# Design review of a minibinder against a DUF2283 protein

The target was the DUF2283 domain-containing protein from the Microgenomates group.

Target sequence: MSVKYYSEDDILVIKLSKTPYDFAEKEGNFVVHFSKNNKPVRIEILKASKFIKETNSSLPVSLRRTFSSV

Starting binder sequence: MKRNEFKRLVLWAAKISDANKKLSKKKRKRLIKFIAKKLNEPEEVIEAQLNLSSESIRIAFMIQILFKGDEEIVDEILDFIDELKNQ

Predicted starting complex, target first:
């Protein structure tokens, strides 16, 4: 699992696995990409700067470490 | 997770956000404890998530279910919300 923020597009990408994705589902600023076996493989959060700022300390412990500036 | 399961995930997150807004303080505290137990997260973390904007609440909880990969948790939390509303 990896997390990367793309500041030029304001998109936060969370890769859940290395498996190639086949299709996506979207609800507002939340996009999930699924493999052809219908497993979630990638999450994209659009306009992510607000989400990142609001959730700085409230995400699950594993996600908070991934978001660290190290 | 399949496409119809994505619609259920969206509905689930929306119901959490709505319950957070409408429940009494006592019922909201019970909801926090239940969610924390089901997601295996500290109550303080769940409470902090429920203090976010409605959109951020929904995104945070959808992410957590996608990481857990467990649809039974979705049903249990929805049932608990319904029980709280009927008390």

All complexes described here were modeled, and every binding outcome is a prediction drawn from them rather than a measurement.

## Contacts with the target's helices and strands

The first step, Leu52Phe with Ser56Arg, was predicted to diminish binding sharply. In the starting binder, loop residue Leu52 lay against target Glu54 and Thr55, while Ser56 in helix 4 hydrogen-bonded to that glutamate. The larger side chains may have crowded this patch, but the variant could not be placed reliably.

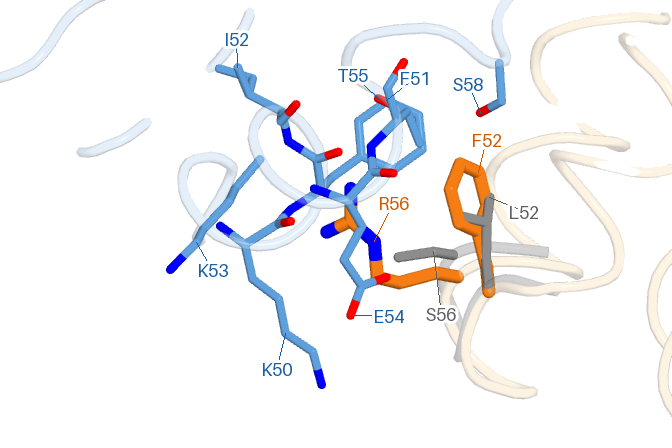
Leu52Phe and Ser56Arg overlaid on the parent pose near target Glu54 and Thr55, with old side chains gray, new ones orange and target residues blue. Only one of the repeated predictions is pictured each time, with dashes for its possible hydrogen bonds; the text goes by what most predictions agree on, which may be fewer bonds.

Phe6Ala with Leu66Phe was expected to give a much weaker binder. In binder helix 1, Phe6 had covered target Glu25, Lys26, Glu27, Phe30 and Val32. Alanine met target Phe23 and Phe34 instead, and binder Arg3 lost its salt bridge to target Glu25. In helix 4, Phe66 kept leucine's partners and added target Phe34, apparently too little to compensate.

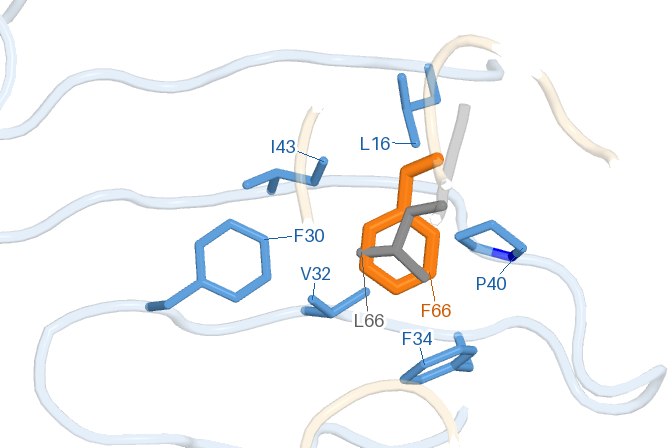
Leu66Phe among target Phe30, Val32, Phe34, Pro40 and Ile43.

Ser53Leu with Ser56Glu was computed to be highly unfavorable. Both serines, in the binder's loop and helix 4 respectively, had hydrogen-bonded to target Glu54. Leucine's side chain cannot do so, and glutamate could repel it, though no trustworthy pose emerged to confirm this.

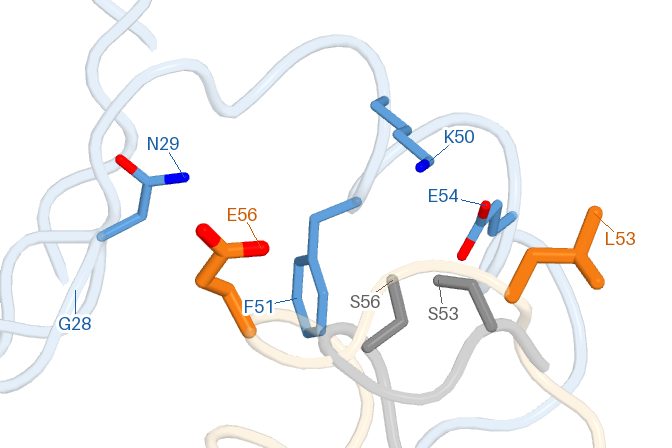
Ser53Leu and Ser56Glu overlaid on the parent pose near target Asn29, Lys50 and Glu54.

Pairing Leu52Ile with Phe67Met was predicted to diminish binding greatly. Besides altering the loop beside target Glu54 and Thr55, it removed a helix 4 ring that had rested on target Met1, Ile14, Leu16 and Leu63. The modeled placement was too uncertain to reveal a cause.

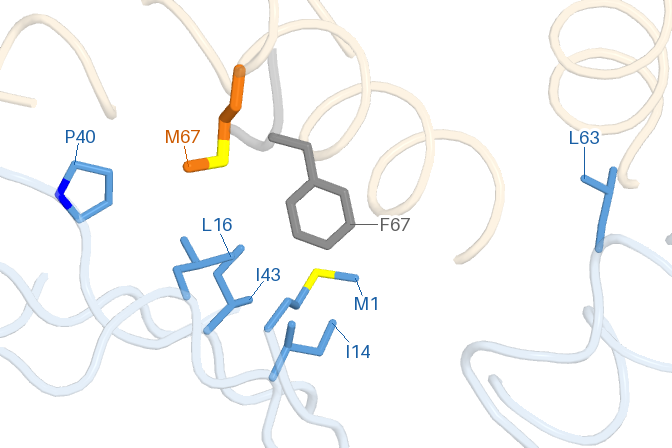
Phe67Met beside target Met1, Ile14, Leu16 and Leu63.

## The target surface from Lys50 to Leu63

The next step, Leu52Met with Ala60Met, was predicted to boost binding, and this variant became the parent sequence for further mutations. Binder Met52 retained target Glu54 and Thr55. In helix 4, Ala60 had only grazed target Phe51, whereas methionine reached target Phe51, Thr55 and Pro60, plausibly filling unused, largely nonpolar space. Binder Glu41 also gained contact with target Val61 and hydrogen bonds to target Ser62. Neither mutation was tested alone.

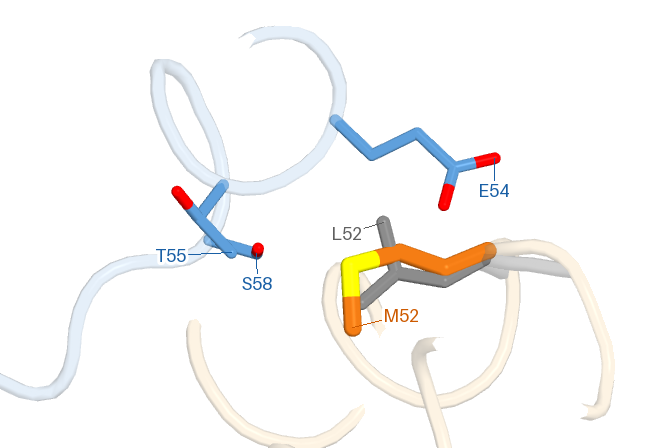
Leu52Met beside target Glu54, Thr55 and Ser58.

Against this new parent sequence, Ser56Tyr with Met62Val was computed to be strongly unfavorable. Tyrosine lay against target Lys50, Phe51 and Glu54, but the hydrogen bonds from binder positions 53 and 56 to that glutamate disappeared. In helix 4, Val62 still touched target Phe30, while Ile59 lost target Ile45. Added bulk may have been a poor exchange for polar contacts.

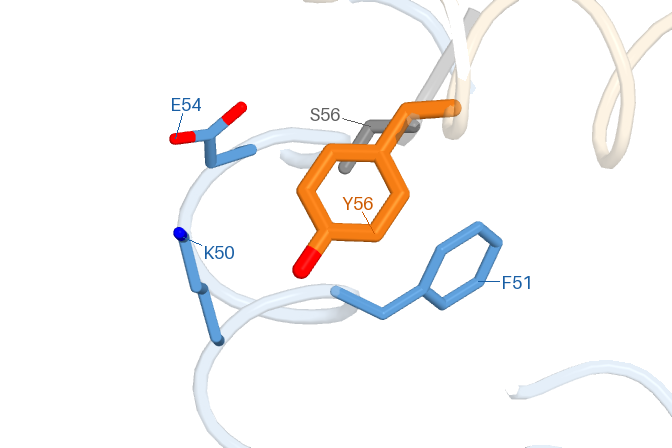
Ser56Tyr near target Lys50, Phe51 and Glu54.

A weaker binder was expected from Val45Ile with Met60Glu. Position 45, in binder helix 3, remained at the fringe of the interface. Glu60 merely brushed target Phe51 and Thr55, and binder Glu41 lost contact with target Pro60. A carboxylate probably suited this surface less well than methionine did.

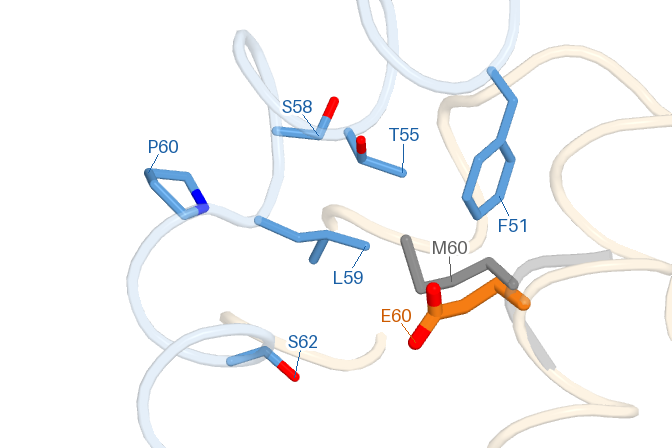
Met60Glu near target Phe51, Thr55 and Pro60.

Ser56Ala and Gln64Asn, both in helix 4, were together predicted to diminish binding. Alanine touched target Glu54 without serine's hydrogen bond, and the shorter asparagine scarcely reached target Pro60, on which glutamine had rested. Either loss could have mattered.

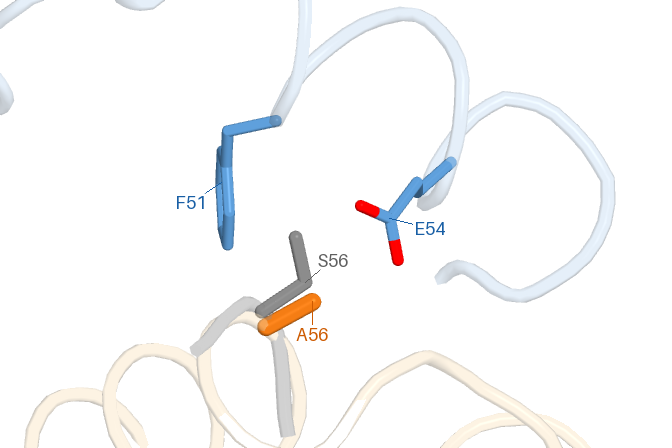
Ser56Ala beside target Phe51 and Glu54.

Ala48Gly with Phe67Leu was computed to be favorable, and both entered the parent sequence. In binder helix 3, Gly48 replaced alanine's packing against target Ser58 with a backbone hydrogen bond, perhaps because losing the methyl group allowed a closer approach. Binder Leu67 kept only target Leu63 of the ring's partners in this model, so its contacts offered no obvious explanation for the gain.

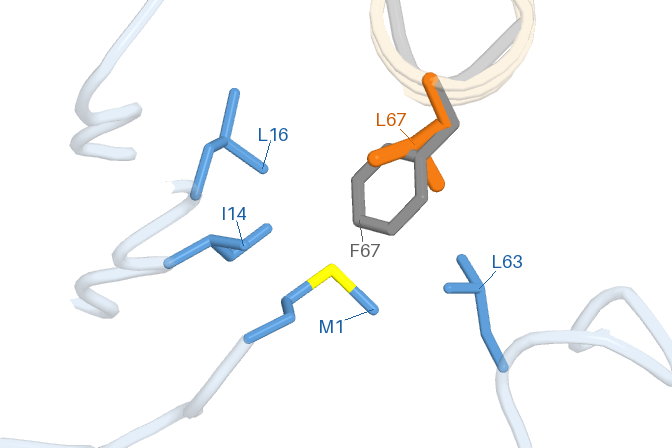
Phe67Leu near target Met1, Ile14, Leu16 and Leu63.

Trp12Met with Val45Ile was expected to yield a stronger binder, and both were carried forward. Position 12, in binder helix 1, made no consistent target contact before or after. Ile45 now settled against target Ser58, which valine had only skimmed. Binder Glu41 gained a hydrogen bond to the backbone of target Ser62, and the backbone of binder Ser53 gained one to target Glu54. Val45Ile had fared differently alongside Met60Glu, suggesting that its context or partner mutation mattered.

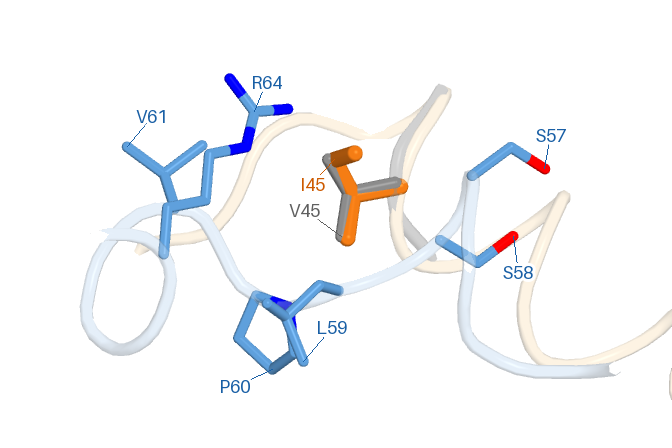
Val45Ile beside the target stretch from Ser57 to Val61.

Arg3Ile with Ile45Leu was predicted to diminish binding relative to that parent sequence. In binder helix 1, Ile3 touched target Glu25 but could not preserve the salt bridge. Binder Leu45 added target Leu59 and Pro60 to its contacts, yet binder Glu41 lost its hydrogen bonds to target Val61 and Ser62. The polar losses may have outweighed the extra packing.

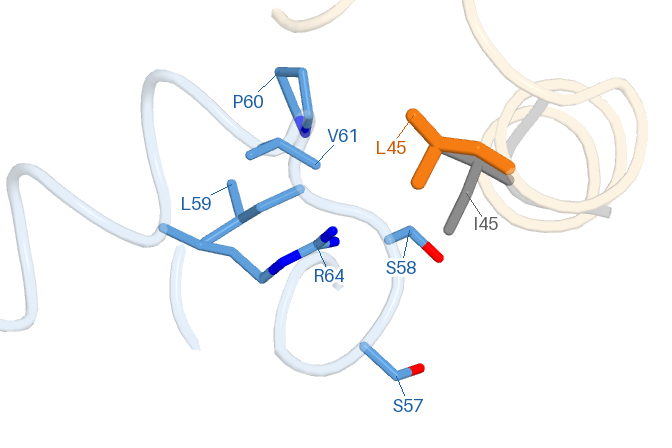
Ile45Leu near target Ser58, Leu59 and Pro60.

## The target's strand face and the Asn38 and Ser58 loops

Combining Gly48Glu and Leu66Tyr was computed to be unfavorable. Binder Glu48 touched target Ser58 without glycine's backbone hydrogen bond. Binder Tyr66 retained target Phe30, Val32, Pro40 and Ile43, but brought a hydroxyl to a nonpolar patch, possibly at a cost. Binder Met1 also lost its hold on target Phe34 and Asn38.

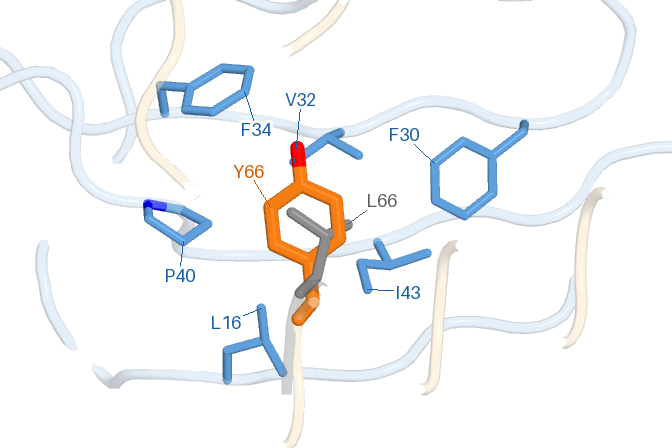
Leu66Tyr among target Phe30, Val32, Pro40 and Ile43.

At the binder's N-terminus, Met1Phe with Lys2His was predicted to leave binding essentially unchanged, and the parent sequence was retained. Phe1 gave up methionine's contact with target Phe34 and backbone hydrogen bond to target Asn38, while His2 engaged that asparagine more closely than lysine had. Binder Arg3 took over both lost interactions, which may explain the neutral result.

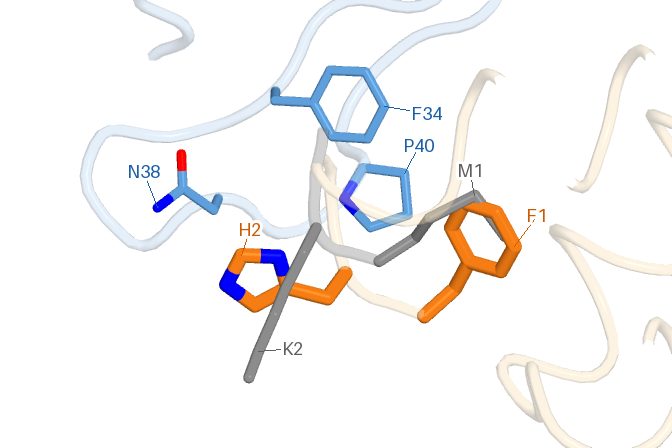
Met1Phe and Lys2His near target Phe34, Asn38 and Pro40.

A far weaker binder was expected from Arg3Ile with Gln49Arg. In helix 3, Arg49 preserved glutamine's packing and hydrogen bond at target Ser58. Binder Ile3, however, lost the salt bridge and nearly all contact with target Glu25, and binder Glu41 lost interactions along target Pro60, Val61 and Ser62. Weakening two separate patches could account for the large effect.

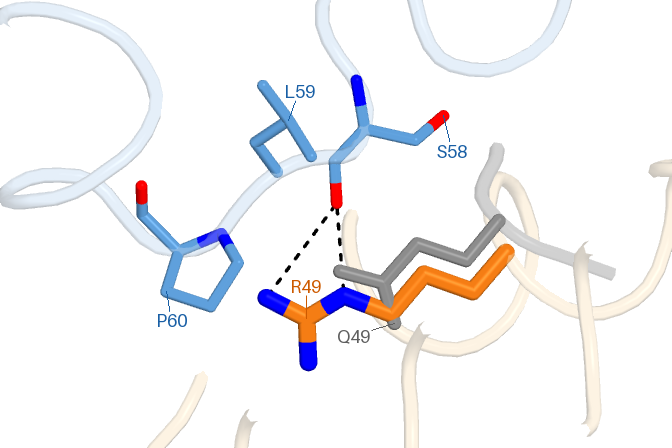
Gln49Arg beside target Ser58, Leu59 and Pro60.

The helix 1 mutations Arg3Lys and Phe6Leu were predicted to diminish binding. Lysine kept the positive charge but formed no salt bridge with target Glu25. Leucine touched only that glutamate, suggesting that it lacked the ring's breadth to cover the target's strands.

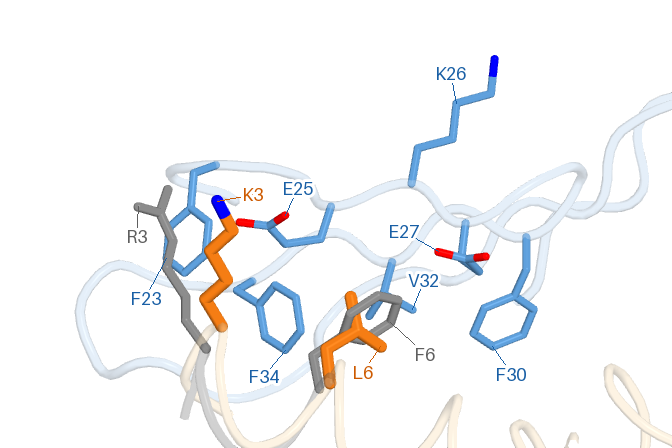
Arg3Lys and Phe6Leu facing target Glu25, Lys26, Glu27, Phe30 and Val32.

Phe6Tyr with Ser56Asp was computed to be unfavorable. Binder Tyr6 gained target Phe34 but lost target Lys26, Glu27 and Phe30, and binder Met1 lost target Phe34 and Asn38. Binder Asp56 formed a salt bridge with target Lys50, but replaced serine's hydrogen bond to target Glu54 with a nearby like charge, a likely source of repulsion.

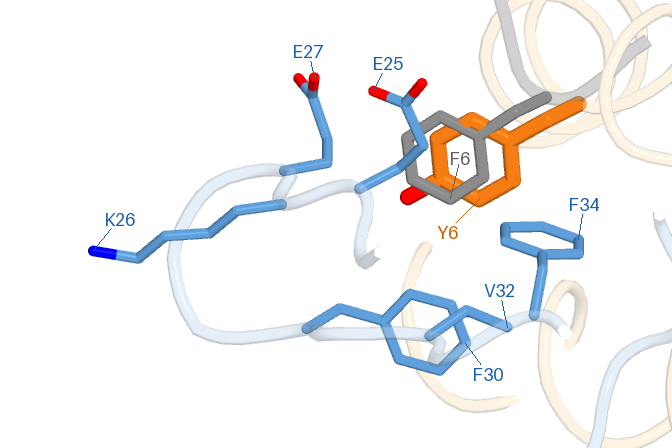
Phe6Tyr near target Glu25, Phe30, Val32 and Phe34.

Met1Glu with Met62Val was predicted to diminish binding severely. Binder Glu1 made no lasting contact, abandoning target Phe34 and Asn38. Binder Val62 still met target Phe30, but binder Leu66 no longer did. A short, branched valine may have supported helix 4 poorly, though its effect was not isolated.

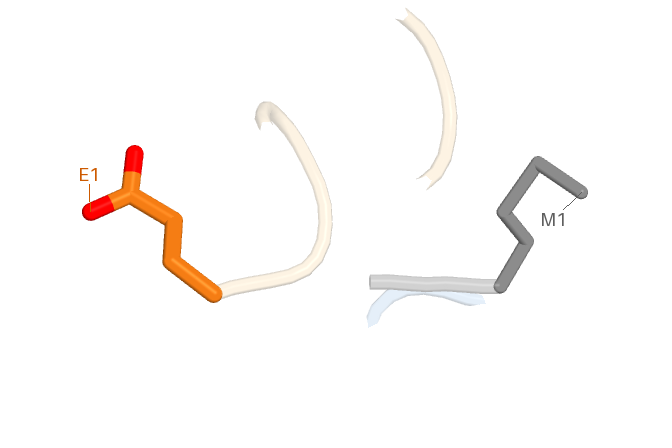
Met1Glu with the parent binder overlaid on the new pose and no target residue near enough to draw.

## The whole interface

The best design came from the Trp12Met and Val45Ile step and also carried Ala48Gly, Leu52Met, Ala60Met and Phe67Leu. It was expected to be a much stronger binder than the starting design, and its interface was modeled with confidence.

Final binder sequence: MKRNEFKRLVLMAAKISDANKKLSKKKRKRLIKFIAKKLNEPEEIIEGQLNMSSESIRIMFMIQILLKGDEEIVDEILDFIDELKNQ

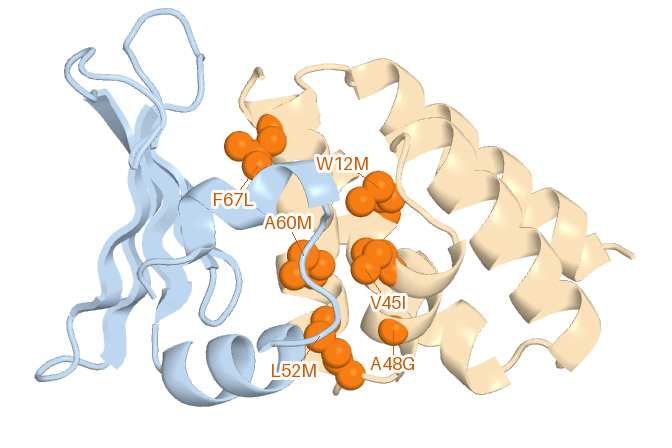
The final complex, with the target pale blue, the binder pale orange and side chains that differ from the start as orange spheres.

Because mutations came in pairs, preferences at single positions remain inferences. The predictions favored a nonpolar face on binder helix 4, with Ile59, Met62, Ile63 and Leu66 around target Phe30, Met60 spanning target Phe51, Thr55 and Pro60, and Leu67 against target Leu63. On the target's strands, they favored phenylalanine at binder position 6 and arginine at position 3 for the salt bridge to target Glu25.

Around target Glu54, they favored flexible Met52 and small hydrogen-bonding serines at binder positions 53 and 56. Binder Ile45, Gly48 and Gln49 suited target Ser58, with binder Glu41 hydrogen-bonding to target Val61 and Ser62. The predictions argued against replacing binder Arg3, Phe6 or Ser56, against acidic residues at binder positions 1, 48, 56 and 60, and against valine at 62 or aromatic rings at 66. Extra packing was generally disfavored when it came at the expense of existing hydrogen bonds or the salt bridge.